The target is a ubiquinol-cytochrome c chaperone domain-containing protein from Pleomorphomonas: MVFGLFRQKASARVAPLYEGLMRASRQPAFYAGLGVADSVEGRLEMLMLHVGLAVHRLSREAAGRETARHLSEVFIDDMERSLREIGYDDSGLKRRLKKVVGAFYGRAEATAAALGSDRPAALADTLARNIYGGAADPRHVACLADYVRGFARRLDDTSVDELVAGALPSLMPSSIPAGEPAIPDLEP

The starting design is a 67-residue minibinder: MKDPSSSYYAKVLMEFYEIIYFGLNKSEAQKVINKIKKEAKKFKDDPEVQEVVKEQVKKIEEYMKKL

The two are predicted to dock like this:
């Protein structure tokens, strides 16, 4: 996949931001420690989560809306390229793109709504459904929810100008507290 | 690597979401519809593009009735 990072085009302005979001989504702790599926599907869900958070942050200010649009386009262009490399013909590609675009905006809206909700469980419920497919360890979901809240707060604390320049905040997911099993205790 | 037809197809799908996500007003949404219809002429022989254009324009028009 040759994308953004290796290109010197008019859209190069969002490439550092997109690459940073991609790196953030690939942090091993999500997969090894928080039970996110280490599969094409799970990695795509995490990428959509991170890009969606950035698009939401940028879109709340008029100065960030063009960058939010370009970031969404870069993500979709990356998906189109990946599908083409797999070998989808034109009709199969269009059908798959329709699903990807719908999933991206649907998840971005659901996560943004959950972050803005006064119901404490809203984000955990959204993540359990979207990231884990429903059957998830509540402690993994809680840790991921804490990460998402923290990342969203750091995005809020970063100016639009800094984000446009690619100054993506860094955050690592928390581990499950020591001394408590992630899986139900088994009797000796 | 980009195919103009598939790239435009994806762009049309994104236009409705951008309207609702960024809260465009009726006048702005109508400009998006006009742009979509104008550009769709370049793909008049692509039935999948023509169908998605019809679908998305209809969705935008239904959204505009609520504004």
């Amino acid at each position: 996949m040759v994308f953004g990072l290796f290109r010197q085009k008019a859209s190069a302005r969002v490439a550092p931001l997109y690459e940073g979001l991609m790196r953030a989504s690939r942090q091993p702790a999500f997969y090894a420690g928080l039970g996110v599926a280490d599969s094409v599907e799970g990695r795509l869900e995490m990428l959509m989560l991170h890009v969606g958070l950035a698009v939401h942050r940028l879109s709340r200010e008029a100065a960030g809306r063009e960058t939010a649009r370009h970031l969404s386009e870069v993500f979709i262009d990356d998906m189109e390229r990946s599908l083409r490399e797999i070998g989808y013909d034109d009709s199969g590609l269009k059908r798959r793109l329709k699903k990807v675009v719908g999933a991206f905006y649907g998840r971005a809206e659901a996560t943004a709504a959950a972050l803005g909700s006064d119901r404490p469980a809203a984000l955990a419920d959204t993540l359990a459904r979207n990231i884990y497919g429903g059957a998830a360890d509540p402690r993994h979901v809680a840790c991921l929810a804490d990460y998402v809240r923290g990342f969203a707060r750091r995005l809020d604390d970063t100016s639009v100008d800094e984000l446009v320049a690619g100054a993506l905040p860094s955050l690592m997911p928390s581990s499950i507290p020591a001394g408590e099993p992630a899986i139900p205790d088994l009797e000796p | 690597m980009k195919d103009p037809s598939s790239s435009y197809y994806a762009k049309v799908l994104m236009e409705f979401y951008e309207i609702i996500y960024f809260g465009l007003n009726k006048s702005e949404a109508q400009k998006v519809i006009n742009k979509i219809k104008k550009e769709a002429k370049k793909f008049k022989d692509d039935p999948e593009v023509q169908e998605v254009v019809k679908e998305q324009v209809k969705k935008i028009e239904e959204y505009m009735k609520k504004l």

The site is a helical surface of the target, where nonpolar I76, L93 and V101 and aromatic Y105 lie among charged residues such as R69, E80, R84, K94 and K98. The binder lays its first helix along this surface, with its third helix near the two lysines. All structures and binding effects described here come from computation, and none from laboratory measurement.

The first variant changes Y to D at position 9, E to Q at 18 and F to Y at 22. In the first helix, Y9 rests on target K94, E18 on target R69, and F22 on target S59, R65 and A68. This binder is predicted to bind far more weakly than the start, and has no reliable pose to inspect. Trading a ring for a short charged group at 9 may be costly, but any of the changes could be responsible.

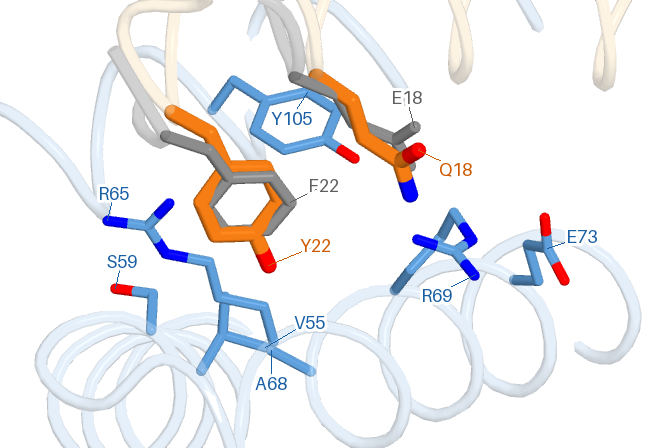
F to Y at 22 and E to Q at 18, overlaid on the earlier pose near target S59, R65 and R69, with old side chains gray, new ones orange and target residues blue. Here and below, any dashes link polar atoms that lie close in one sampled model; the discussion ignores those that don't recur across predictions.

The next variant changes P to D at position 4, early in the first helix, and L to Y at 24, in the following loop. Neither original residue keeps a steady hold on the target. With these changes, the predicted complex is tighter. D4 forms a salt bridge with target R84, despite the like charge of target E80 nearby, and Y24 lies against target R65. Either could outweigh the lost backbone hydrogen bond from binder M1 to R84. Both are carried forward.

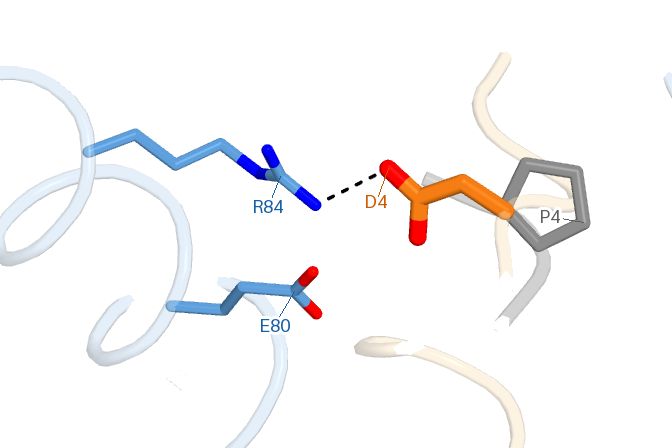
P to D at position 4, beside target E80 and R84.

Now comes S to V at position 6 alone. The serine hydrogen-bonds to target D90 and touches target L93. The change improves predicted binding over the best design so far. Valine nestles among target E80, D90, L93 and K94, so covering the leucine and the carbon portions of its charged neighbours seems worth more than the hydrogen bond. Binder D46 and E48 also no longer sit close to the like-charged D90. V6 is kept.

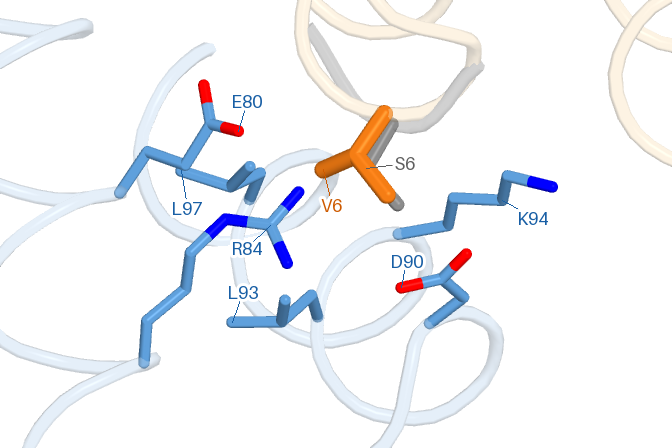
S to V at position 6, among target E80, D90, L93 and K94.

Another variant changes Y to F at position 9, M to V at 14 and Y to H at 17. Y9 touches target K94, M14 spans target S72, E73, I76, V101 and Y105, and Y17 covers target V101 and Y105. This is predicted to be about as good a binder as the best design so far, and is not adopted. F9 and H17 keep the same partners, while V14 retains only I76 and V101. Both tyrosine hydroxyls appear dispensable.

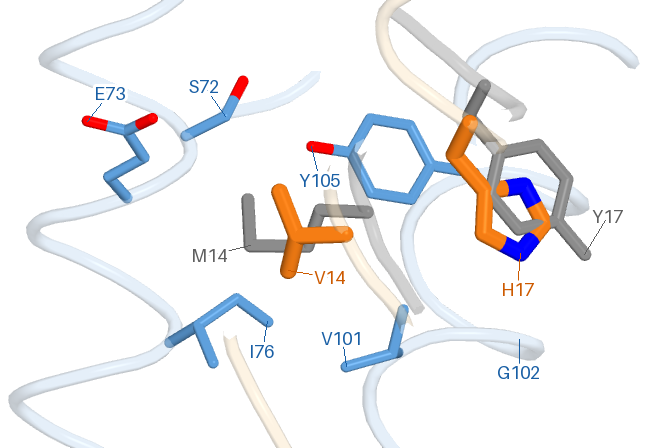
M to V at 14 and Y to H at 17, near target I76, V101 and Y105.

K to L at position 37 alters a second-helix residue with no lasting target contact. In the prediction, this binder performs like the best design so far. Leucine makes no lasting contact either, which probably explains the result, and K37 stays.

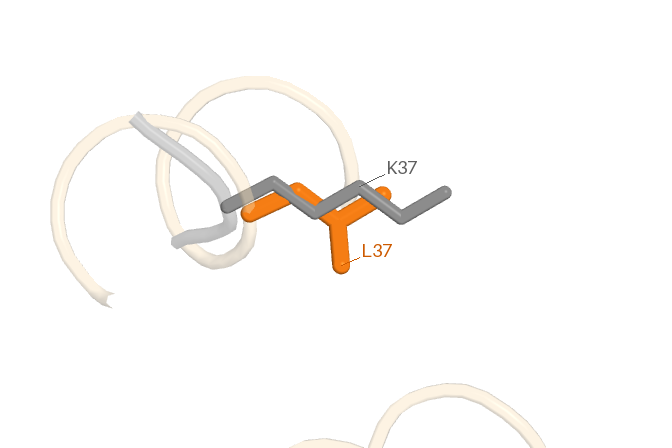
K to L at position 37, with no target residue near enough to draw.

The following variant changes K to S at position 2, D to E at 4 and K to W at 42. Of these, only D4 engages the target, pairing with R84 close to E80. Predicted binding stays put. E4 gives up the salt bridge and touches the target's M1, binder Y8 meets target F3, and binder Y21 hydrogen-bonds to target H56. S2 and W42 find no steady partner. The gains may offset the loss, and nothing is retained.

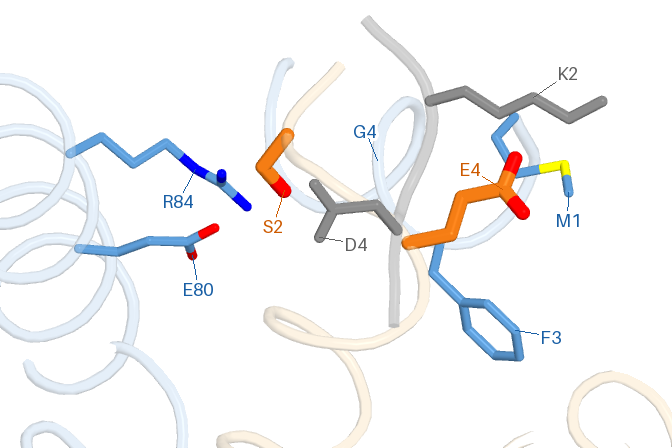
D to E at 4 and K to S at 2, near target M1, F3, E80 and R84.

Next are D to E at position 3, Y to I at 9 and L to T at 13. D3 forms a salt bridge with the target's R7, Y9 leans on target K94, and L13 touches target K98 and V101. This binder is expected to bind more weakly than the best design so far, so it is set aside. E3 loses the bridge, I9 still meets K94, and T13 reaches only V101, although binder A10 now touches target L97. The lost bridge or the missing ring at 9 could contribute, but neither is tested alone.

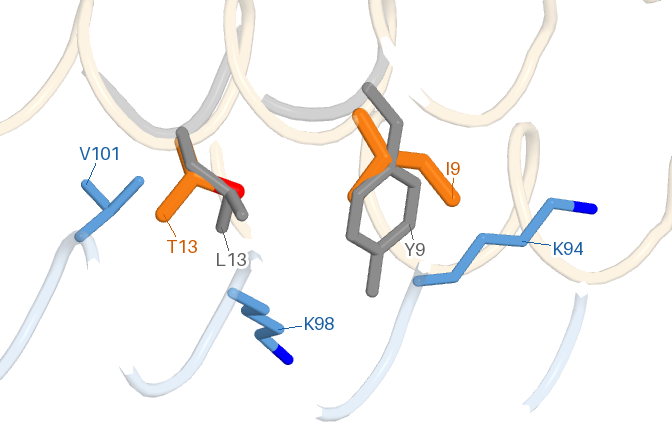
L to T at 13 and Y to I at 9, facing target K94, K98 and V101.

A further variant changes V to A at position 6, L to V at 13 and E to N at 18. V6 sits among target E80, D90, L93 and K94, L13 touches target K98 and V101, and E18 lies on target R69 near the like-charged E73. The modelled complex is about as tight as before. A6 keeps only L93, V13 keeps both partners, and N18 stays on R69 while hydrogen-bonding to target Y105. That bond and relief from repulsion may compensate for the smaller residue at 6. The design remains as it was.

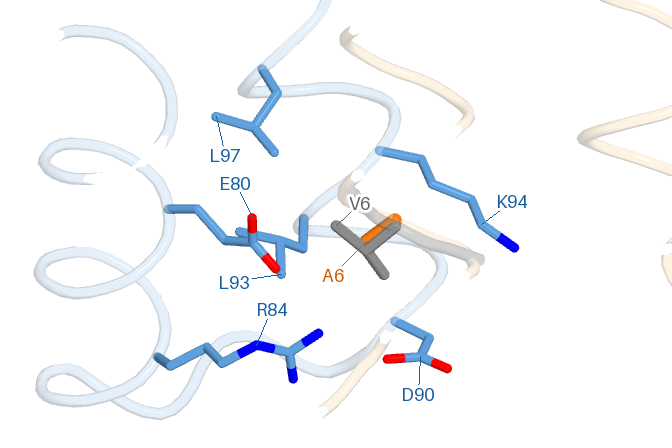
V to A at position 6, near target D90, L93 and K94.

M to V at position 14 returns, now with S to E at 27. M14 stretches across the target from S72 to Y105, while S27, in the second helix, has no stable contact. The pair does essentially nothing to predicted binding and is dropped. V14 again holds only target I76 and V101, and E27 gains no partner. This nonpolar patch is probably the part of methionine's footprint that matters.

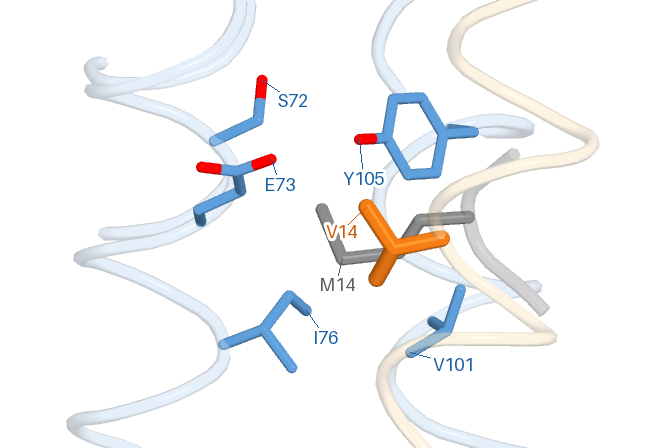
M to V at position 14, near target I76, V101 and Y105.

The next combination is L to T at position 13, Y to H at 17 and V to N at 52. L13 touches target K98 and V101, Y17 touches target V101 and Y105, and V52, in the third helix, has no steady partner. This is a better predicted binder than the best design so far, and all three changes are carried forward. T13 and H17 preserve their contacts, while N52 hydrogen-bonds to K98. Binder Y9 also reaches K98, A10 meets target L97 and Y21 meets target E109, though M14 leaves Y105. The new hydrogen bond is a plausible cause, since T13 and H17 each appeared earlier without a gain, but it is not isolated.

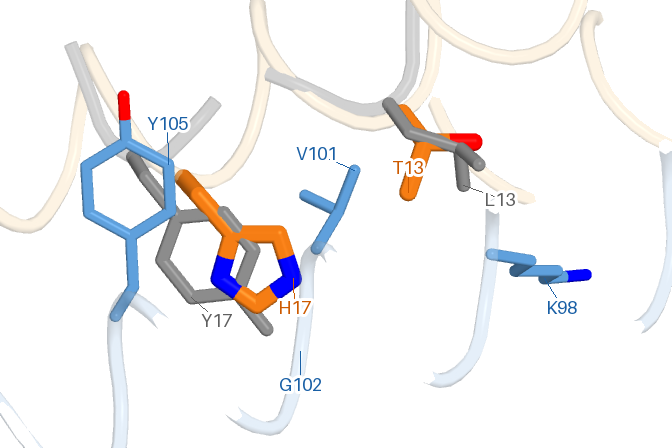
Y to H at 17 and L to T at 13, against target K98, V101 and Y105.

Then come A to T at position 10 and K to E at 31. A10 rests on target L97, and K31, in the second helix, has no regular target contact. Computed binding matches that of the best design so far, and neither change is kept. T10 only grazes target I76, L97 and V101, and E31 engages nothing, so the extra bulk at 10 seems to add little.

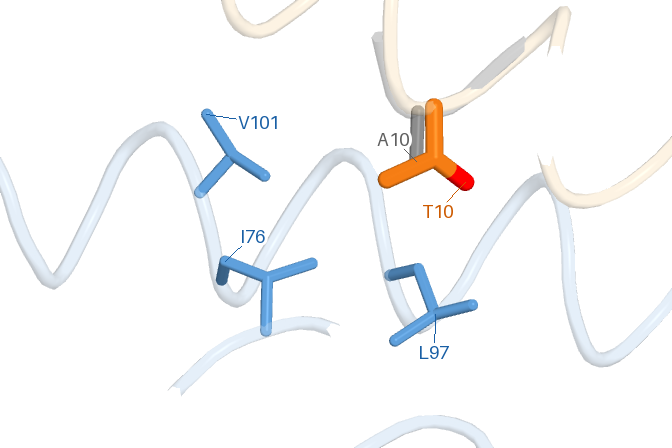
A to T at position 10, near target I76, L97 and V101.

Another pair is E to M at position 18 and E to R at 55. E18 lies against target R69 near E73, and E55, in the third helix, forms a salt bridge with target K98. Predicted binding drops sharply, and the pair is discarded. M18 touches R69 and target Y105, but R55 puts a positive charge beside K98, and binder N52 loses its bond to that lysine. Turning attraction into repulsion is the likelier cause, especially as position 18 lost its charge to asparagine without evident harm.

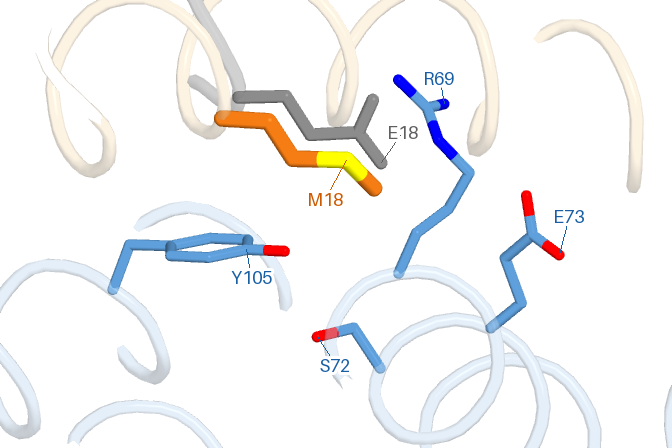
E to M at position 18, near target R69, E73 and Y105.

The next variant changes S to H at position 7 and Y to L at 21. S7 hydrogen-bonds to target E80, and Y21 contacts target V55, Y105, A108 and E109. This binder is predicted to bind about as strongly as the best design so far, which stands. H7 bonds instead to the target's R7 and D77, L21 touches only target S59, and binder Y24 hydrogen-bonds to target R69. The new polar contacts may balance the lost aromatic packing.

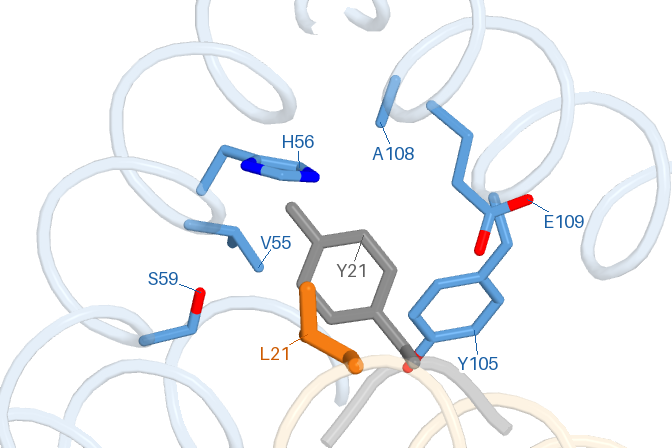
Y to L at position 21, near target V55, S59, Y105 and E109.

E to W at position 48 and E to Q at 55 both fall in the third helix. E48 hydrogen-bonds to target S91 and pairs with target K94, while E55 pairs with target K98. With these changes, the predicted complex is far weaker, so both glutamates stay. W48 lies against target K98 and V101, and Q55 has no steady contact. Added nonpolar contact apparently cannot replace the salt bridges.

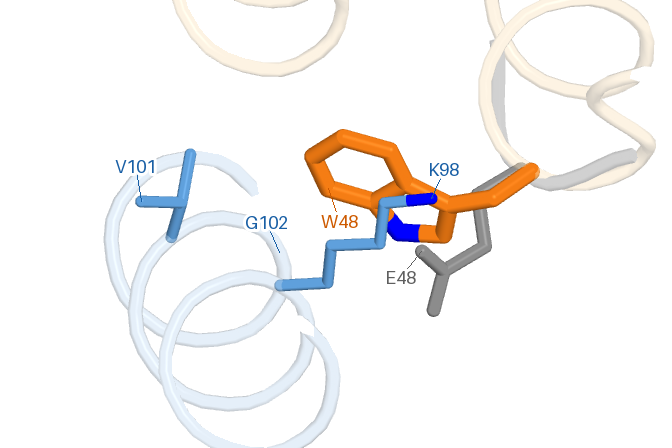
E to W at position 48, with the old binder overlaid on the new pose near target K98, V101 and G102.

A different variant changes S to W at position 5, E to D at 18 and E to Y at 48. S5 just brushes target K94, E18 lies on target R69, and E48 holds target S91 and K94. The changes greatly reduce predicted binding and are not kept. No dependable pose emerges, so contacts cannot explain the result. Losing E48 again fits the previous outcome, though bulky W5 or shorter D18 could also be to blame.

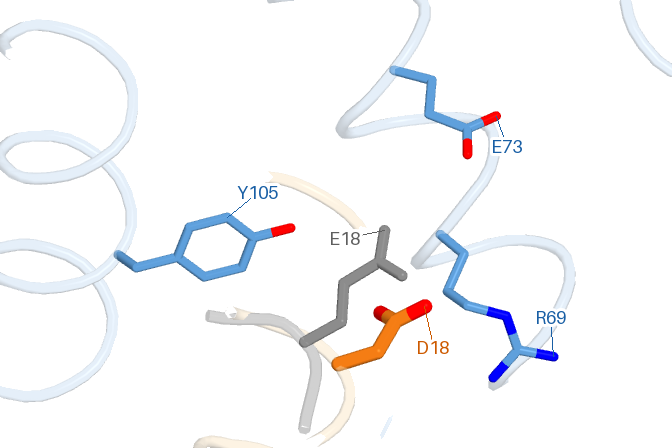
E to D at position 18, overlaid on the earlier pose near target R69, E73 and Y105.

The best design overall carries D4, V6, T13, H17, Y24 and N52, has a confidently modelled interface, and is predicted to bind far better than the start: MKDDSVSYYAKVTMEFHEIIYFGYNKSEAQKVINKIKKEAKKFKDDPEVQENVKEQVKKIEEYMKKL

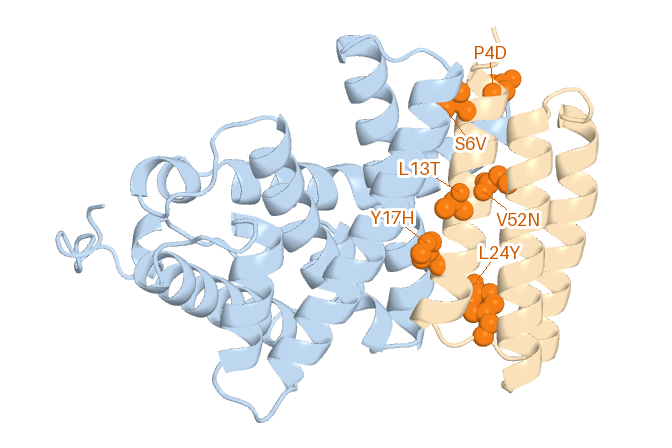
The final complex, with the target pale blue, the binder pale orange and side chains that differ from the start as orange spheres.

The predictions favor a binder whose first helix covers the target's nonpolar patches and whose third helix answers its lysines. Position 6 suits a compact nonpolar residue against target L93, and valine there is the only gain traced to a single change. Position 9 appears to prefer an aromatic ring over target K94. Alanine suffices at 10, and 14 needs only enough nonpolar bulk to reach target I76 and V101. Threonine at 13 and histidine at 17 can cover V101, while Y21 and F22 extend the interface toward target V55 and A68. An acidic residue near the binder's N-terminus can pair with target R84. In the final model D3 does this, and neither D4 nor Y24 keeps a steady contact.

The predictions also favor acidic D46 and E48 facing target K94, and E55 with a hydrogen-bonding N52 facing target K98. Every variant that replaces E48 or E55 fares far worse, although always alongside other changes. Avoid removing those charges or placing a positive one beside K98, and be cautious at 18, where only asparagine appears in a variant that holds its predicted binding. The second-helix changes tried here offer no predicted gain.